The target is a TfoX/Sxy family protein from Algiphilus sp., possibly a single domain of it.

Target sequence: MNADLQFAQLVADQLSEWAPIRPRRMFGGVGLFREGRMFALVYDGALYFKCNAQNAAAFDAVQAPAFCYHRQGRTIALSYRQAPEAAIDDADDLRGWADHAWRAALSKSHDTN

Starting antibody Fv, with heavy chain (HC) and light chain (LC) each numbered sequentially: VH: QVQLVQSGAEVRKPGASVKVSCKASGDTSTSRVISWVRQAPGQGLEWMGGIILYIGFANYAQAFQGRVTITANESTSTAYMELSSLRSEDTAIYYCARYDLDLEGLLYWGAGTLVTVSS VL: DIQMTQSPSTLSASIGDRVTITCRASEGIDEQLAWYQQKPGKAPKLLIYKASNLFSGAPSRFSGSGSGTDFTLTISSLQPDDFATYYCQQSESRRYTFGGGTKLEIK

Modelled complex:
């Protein structure tokens, strides 16, 4: 089994009391979906949560890197920030980060079912 | 059902650019994953790149890194592929295809957009 | 990028024949392989997904097998509608790739 998929499944299991989470593979990574909306992704061994203005300060406080990719000599940062390593080991903490990411995903309005 | 509607055929001179659009209708997923695939006359399928519409994460085949830009407008469910510095070898049919997250394959295909590059 | 090598590039066969087309990946791709059928002037159609699963719109005479690097598409008894070009495609890596195609012609 792909290592990112195994990690994503671990994260989904940790979040099971919060909500049913579905991991899905795409472009060599794994999206984490609640109710058909992607709120997190796992890529190259790291977990990233959706970020907006309301939860950015929490990520800034722990200096969480943004999910980035490189193109034509530029670095492109997406609105996903790496989860603190400590949160992965603590289901209550992880749920808190996931809930803020979910709220950020919902702020995109007009989500389809 | 998911339906992919592509923009019409294009004619360009060498050195110009072309931008093809692909609108996904009937797609209720919040995360739409679109690939761009081209086929020159008498040749095989060539994956150019793709994008996750919701987050704008774009990926490119190595051969196209310097000439292709793939973008999206998530509010209109539309992906775009722009190919620059056109050469006669870029004459091809350009398809968009929607990746199915459960099947992990390109399930829905547009009808294709013919791009002709000639002097 | 992961290279996908199809063989043969052209195959001549008669109606009723059992046909086998192969696809080899330059690196392990687990079961992350799809097969497509394409007829002239048409977009490709999904035939097999995840190496061995028949797509619900495909005829039961088609089957896929393999994992890792070596994959096979089999047509158990060739029909007139099966004369087409077949492509494999991997979705394991960040950058997807197609095989070069196998054109299946009537003998």
């Amino acid at each position: 089994m792909n290592a990112d998929l195994q990690f994503a499944q671990l994260v989904a299991d940790q979040l099971s009391e919060w909500a049913p989470i579905r991991p899905r593979r795409m472009f060599g990574g794994v999206g984490l979906f609640r109710e058909g909306r992607m709120f997190a992704l796992v890529y190259d061994g790291a977990l990233y949560f959706k970020c907006n203005a309301q939860n950015a300060a929490a990520f800034d406080a722990v200096q969480a890197p943004a999910f980035c990719y490189h193109r034509q000599g530029r670095t492109i940062a997406l609105s996903y920030r790496q989860a603190p390593e400590a949160a992965i080991d603590d289901a209550d903490d992880l749920r808190g980060w996931a809930d803020h990411a979910w709220r950020a995903a919902l702020s995109k309005s007009h989500d389809t079912n | 059902q998911v339906q992919l509607v592509q923009s019409g055929a294009e004619v360009r001179k060498p050195g110009a650019s072309v931008k093809v659009s692909c609108k996904a209708s009937g797609d209720t997923s919040t995360s739409r994953v679109i690939s761009w695939v081209r086929q020159a006359p008498g040749q095989g399928l060539e994956w150019m790149g793709g994008i996750i519409l919701y987050i704008g994460f774009a990926n490119y085949a190595q051969a196209f890194q310097g000439r292709v830009t793939i973008t999206a407008n998530e509010s209109t469910s539309t992906a775009y592929m722009e190919l620059s510095s056109l050469r006669s070898e870029d004459t091809a049919i350009y398809y968009c295809a929607r990746y199915d997250l459960d099947l992990e394959g390109l399930l829905y295909w547009g009808a294709g957009t013919l791009v002709t590059v000639s002097s | 990028d992961i290279q996908m090598t199809q063989s043969p590039s052209t195959l001549s066969a008669s109606i009723g024949d059992r046909v086998t087309i192969t696809c080899r990946a330059s690196e392990g791709i687990d079961e992350q392989l799809a097969w497509y059928q394409q007829k002239p002037g048409k977009a490709p159609k999904l035939l097999i997904y995840k190496a061995s699963n028949l797509f619900s719109g495909a005829p039961s005479r088609f089957s896929g097998s393999g994992s890792g690097t070596d994959f096979t598409l089999t047509i158990s008894s060739l029909q007139p509608d099966d004369f087409a070009t077949y492509y494999c495609q991997q979705s394991e890596s960040r950058r997807y790739t197609f095989g070069g195609g196998t054109k299946l012609e009537i003998k």

All structures and outcomes here are computed predictions, not laboratory measurements.

## Candidate 1

Suppose E to A at LC position 92 is introduced. What happens to binding? It is predicted to improve, so this becomes the working design.

In CDR-L3, E92 hydrogen-bonds to target N2 and forms a salt bridge with target R25, whereas A92 only grazes target G28. Meanwhile CDR-H1 trades contacts, ending with more hydrogen bonds along target G36 to M38. Shedding the glutamate may let the antibody settle differently.

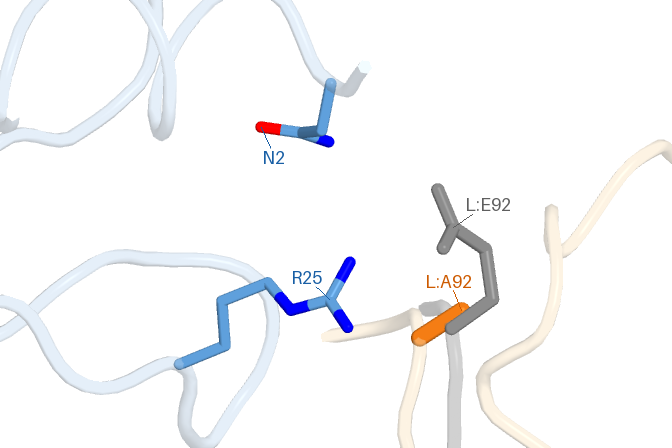
E to A at LC position 92 near target N2 and R25, with the old side chain gray, the new one orange and target residues blue. These views use one predicted model apiece and draw its polar contacts as dashes; the text counts only contacts that most of the models share.

## Candidate 2

Is a variant with A to S at HC position 58, D to E at HC position 102 and R to I at LC position 94 worth making for tighter binding? Yes, the prediction improves, and all three changes enter the working design.

In CDR-H2, A58 only brushes target Y69, while S58 hydrogen-bonds to target Y69 and R71. In CDR-H3, E102 loses the salt bridge that D102 makes with target R24. LC I94 rests against target Y69, as the arginine does. The serine's bonds are a plausible source of the gain, but no change is tested alone.

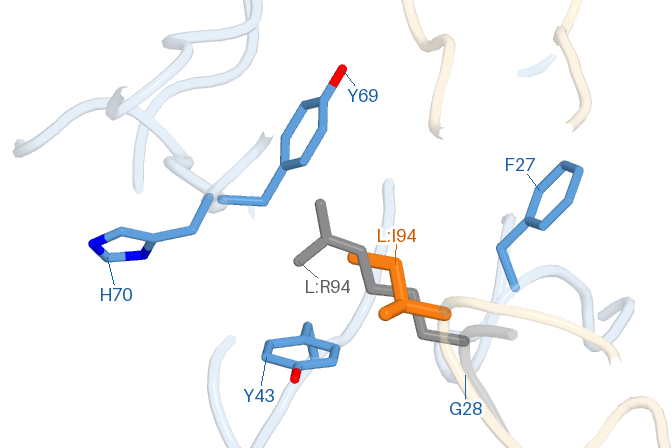
R to I at LC position 94, with target F27, G28, Y43, Y69 and H70.

## Candidate 3

Suppose someone swaps T to P at HC position 30. Is that an upgrade? No, the prediction is a wash, and the working design keeps T30.

This CDR-H1 threonine has no consistent contact here. Proline settles against target G36 and R37, and neighboring HC S31 gains hydrogen bonds to the target backbone, but these additions apparently matter little.

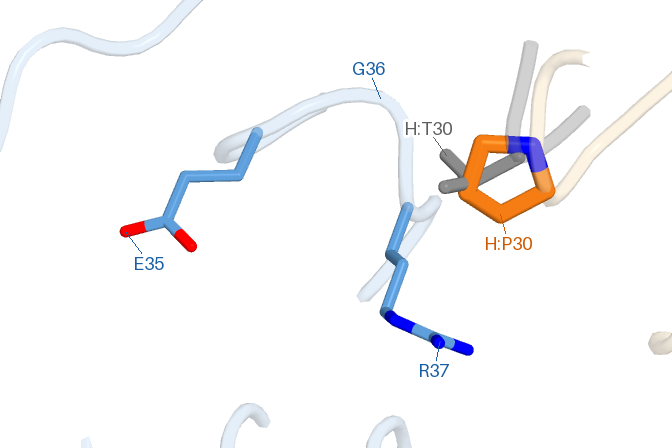
T to P at HC position 30, with target E35, G36 and R37.

## Candidate 4

Is L to F at HC position 101 beneficial, detrimental or neutral? It is predicted to be detrimental, so L101 stays.

Both side chains reach from CDR-H3 to target R24, M26 and F33, so the contacts alone do not explain the loss. The larger, rigid ring may fit this patch less comfortably.

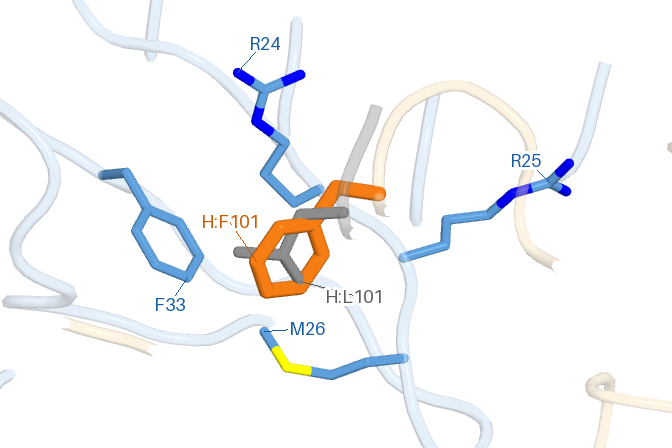
L to F at HC position 101, with target R24, R25, M26 and F33.

## Candidate 5

Would ordering I to Q at HC position 52 give me a better binder? No, the model expects a far worse one, and the change is dropped.

I52, in CDR-H2, lies against target M26 and F27. Glutamine keeps only M26, and framework residue HC W47 also loses F27. A polar amide probably suits this hydrophobic cluster poorly.

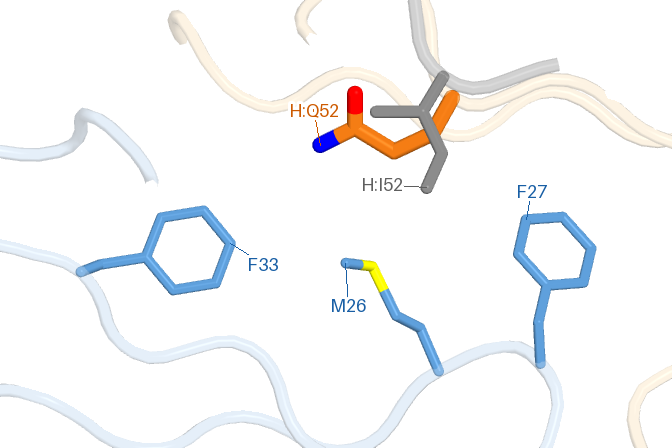
I to Q at HC position 52, with target M26, F27 and F33.

## Candidate 6

How does predicted affinity respond to S to T at HC position 58? It holds steady, and the working design retains serine.

Threonine preserves the backbone hydrogen bond to target Y69 and the side-chain bond to target R71, losing the backbone bond to R71. Either small hydroxyl residue seems adequate.

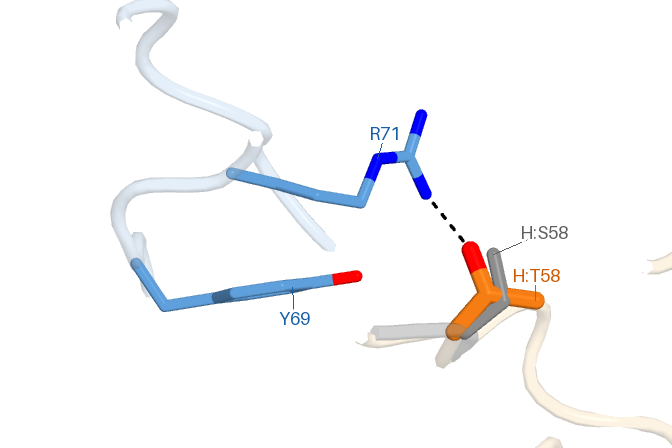
S to T at HC position 58, with target Y69 and R71.

## Candidate 7

What happens to binding with S to G at LC position 93? Little change is predicted, so S93 remains.

Both residues make the same backbone-to-backbone hydrogen bond from CDR-L3 to target G28. That bond needs no side chain, which likely explains the tolerance.

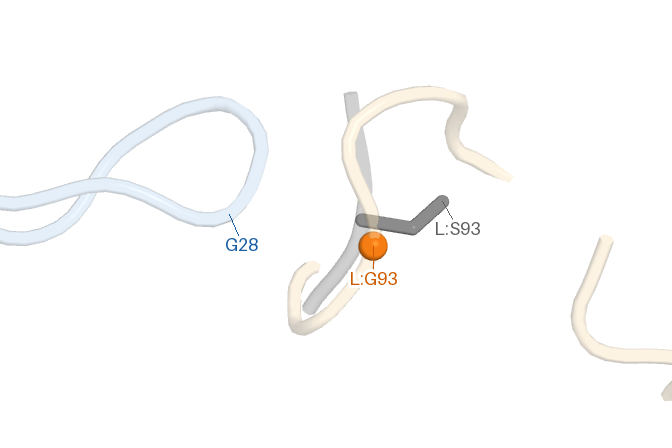
S to G at LC position 93, with target G28.

## Candidate 8

Is R to Y at LC position 95 worth synthesizing for tighter binding? Probably not; predicted binding looks unchanged, and R95 is kept.

Neither side chain at this CDR-L3 position holds a lasting contact with the target, so exchanging a charge for an aromatic ring has little to act on.

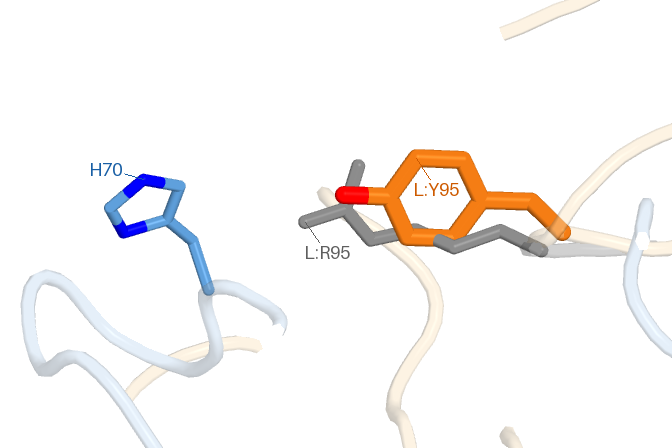
R to Y at LC position 95, with target H70.

## Candidate 9

Would swapping T to S at HC position 30 be an upgrade? No, it is computed to be about even, and the working design stands.

Serine hydrogen-bonds to the backbone of target G36 and R37, where threonine makes no reliable contact. As with proline, extra contact brings no benefit, perhaps because water competes for these groups.

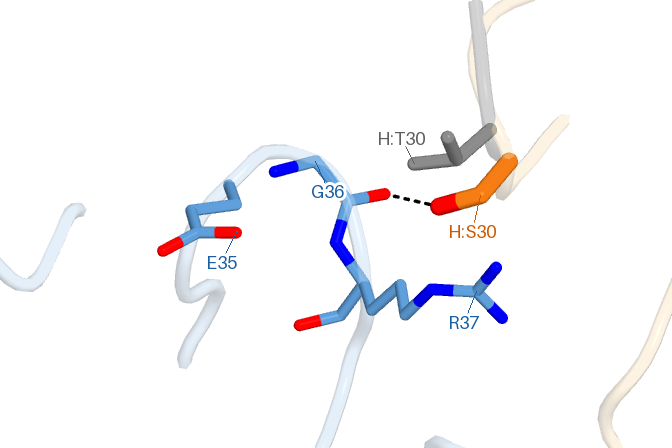
T to S at HC position 30, with target E35, G36 and R37.

## Candidate 10

Does L to T at HC position 101 help, hurt or do neither? The prediction is neutral, so leucine stays.

Threonine still meets target R24 and M26 but no longer reaches F33. Elsewhere, HC N59 gains target Y69 and HC I55 loses target Y80. Taken with the phenylalanine result, this suggests the site accepts a smaller residue more readily than a larger one.

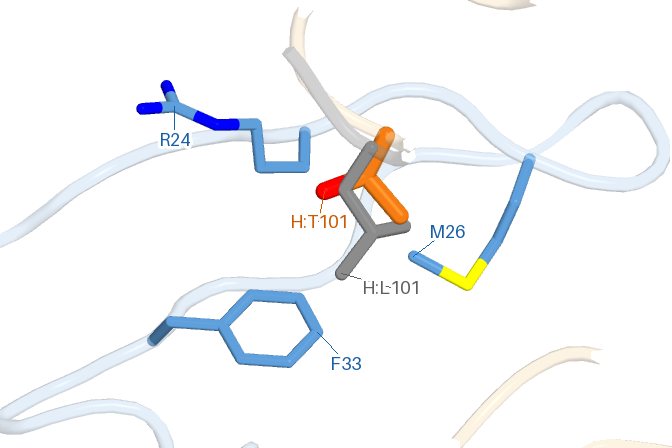
L to T at HC position 101, with target R24, M26 and F33.

## Candidate 11

Would I get a better binder by ordering I to L at HC position 52, Y to H at HC position 99 and D to H at LC position 30? No, a far worse one is predicted, and none of the changes is adopted.

In the working design, I52 contacts target M26 and F27, Y99 in CDR-H3 touches M26 and hydrogen-bonds to the target R25 backbone, and D30 in CDR-L1 skims target N2. The variant cannot be placed reliably on the target. Disturbing both sides of M26 may be responsible, but the effects cannot be separated.

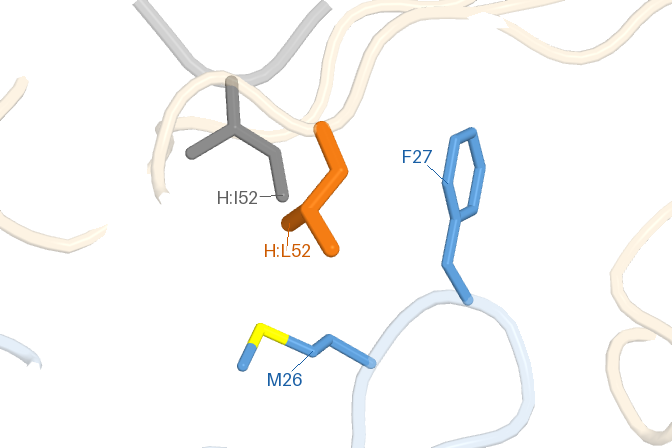
I to L at HC position 52, with target M26 and F27.

## Candidate 12

What do S to V at HC position 31, S to A at HC position 58 and I to K at LC position 94 together do to predicted affinity? It falls, so the working design is unchanged.

In CDR-H1, V31 exchanges serine's hydrogen bond to the target G36 backbone for contact with target F33. A58 gives up the hydrogen bonds to target Y69 and R71, and K94 lies on target F27 instead of Y69. A looser hold around Y69 could explain the drop, though this combination cannot assign blame.

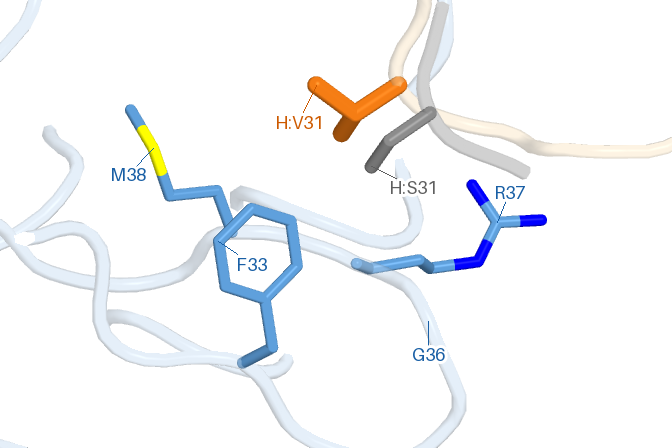
S to V at HC position 31, with target F33, G36, R37 and M38.

## Candidate 13

Suppose S to V at HC position 31 is introduced alone. What happens to binding? It is predicted to improve, and V31 joins the working design.

Valine again trades the bond to target G36 for packing against target F33, whose ring suits a nonpolar neighbor. HC Y54 also gains a hydrogen bond to the target A105 backbone, and LC D30 closes on target N2. The previous candidate's loss therefore probably comes from one or both of its other changes.

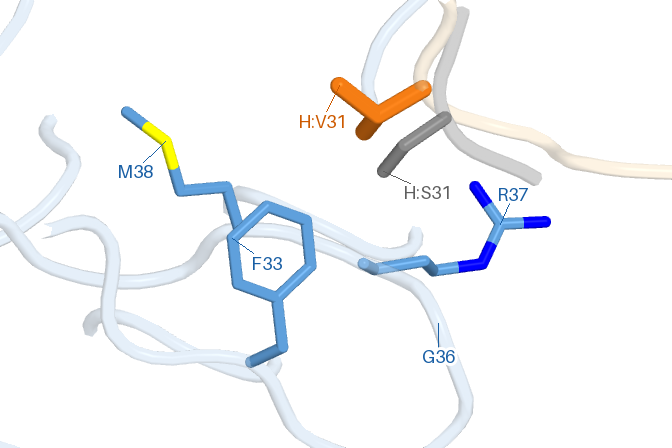
S to V at HC position 31, with target F33, G36, R37 and M38.

## Candidate 14

Is R to S at LC position 95 worth making for tighter binding? No, it is predicted to bind worse, so arginine remains.

R95 now brushes target H70, while serine has no stable contact. LC Q32 gains a hydrogen bond to target R25, but LC I94 loses target Y69, LC D30 loses target N2, and HC S58 loses its backbone bond to target R71. Since tyrosine is tolerated earlier, bulk may matter more than charge, perhaps by supporting the loop.

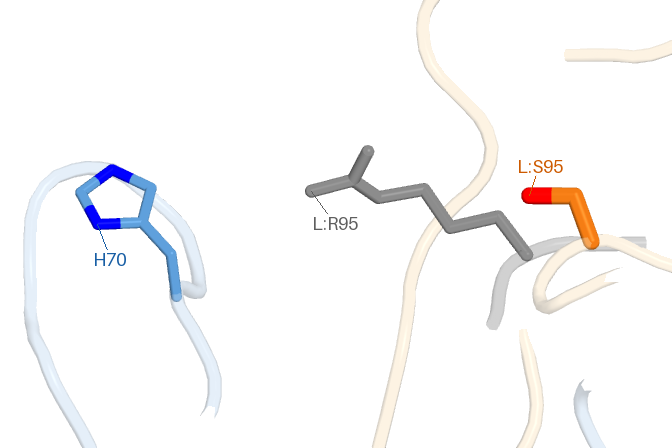
R to S at LC position 95, with target H70.

## Candidate 15

Suppose someone swaps Y to S at LC position 96. Is that an upgrade? No, it is a predicted downgrade, and Y96 is retained.

From CDR-L3, tyrosine both presses against target F27 and hydrogen-bonds to its backbone. Serine appears too short for either job. LC I94 picks up contact with F27, evidently without making up the difference.

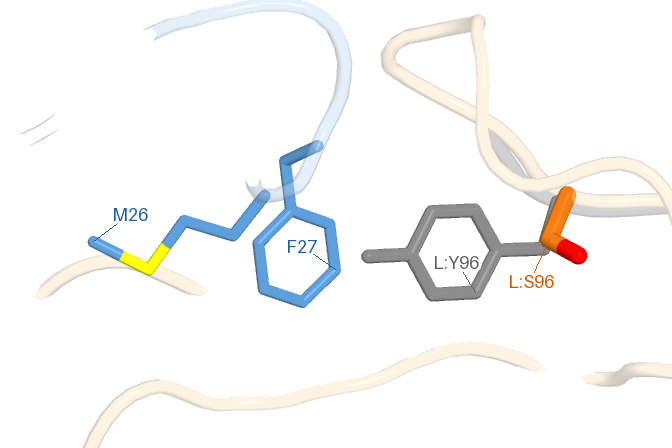
Y to S at LC position 96, with target M26 and F27.

## Candidate 16

Is E to R at HC position 102 beneficial, detrimental or neutral? The model calls it detrimental, so the working design keeps glutamate.

In the current working design, E102 does form a salt bridge with target R24. Arginine still touches R24 but brings positive charges together, probably replacing attraction with repulsion.

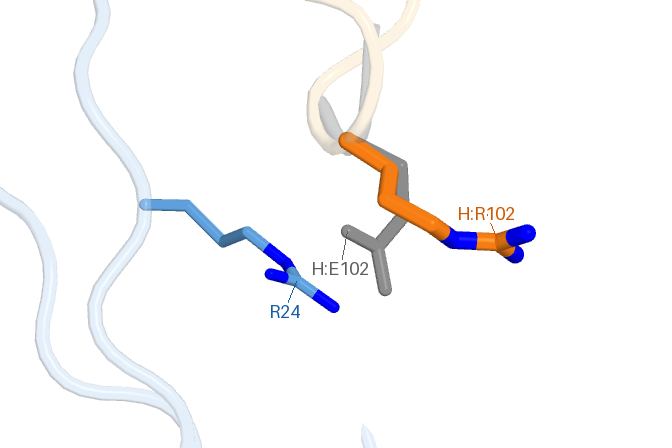
E to R at HC position 102, with target R24.

## What this target wants

Candidate 13 is the best design overall, predicted to bind far better than the start, with a confidently modelled interface. It carries HC V31, S58 and E102 with LC A92 and I94.

Its sequence is: VH: QVQLVQSGAEVRKPGASVKVSCKASGDTSTVRVISWVRQAPGQGLEWMGGIILYIGFSNYAQAFQGRVTITANESTSTAYMELSSLRSEDTAIYYCARYDLELEGLLYWGAGTLVTVSS VL: DIQMTQSPSTLSASIGDRVTITCRASEGIDEQLAWYQQKPGKAPKLLIYKASNLFSGAPSRFSGSGSGTDFTLTISSLQPDDFATYYCQQSASIRYTFGGGTKLEIK

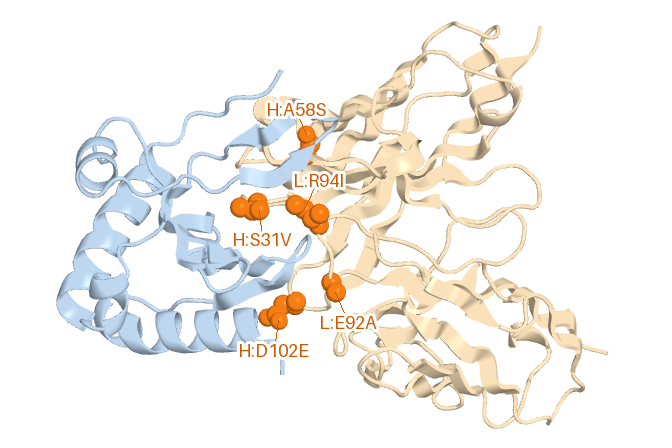
The final complex, with the target pale blue, the binder pale orange and side chains that differ from the start as orange spheres.

The predictions favor nonpolar and aromatic side chains around target M26, F27 and F33. HC I52 and LC Y96 matter in the cluster around F27, which also includes HC V33, W47 and F57, while HC V31 covers F33. HC position 101 accepts leucine or threonine.

Around that core, they favor an acidic residue at HC position 102 facing target R24, and probably serine or threonine at HC position 58 for target Y69 and R71. LC position 92 does better with alanine than glutamate, and LC position 95 seems to need bulk. HC position 30 and LC position 93 tolerate the changes tried.

The models argue against a polar amide at HC position 52, a large ring at HC position 101, a positive charge beside target R24, and shrinking LC position 95 or 96 to serine.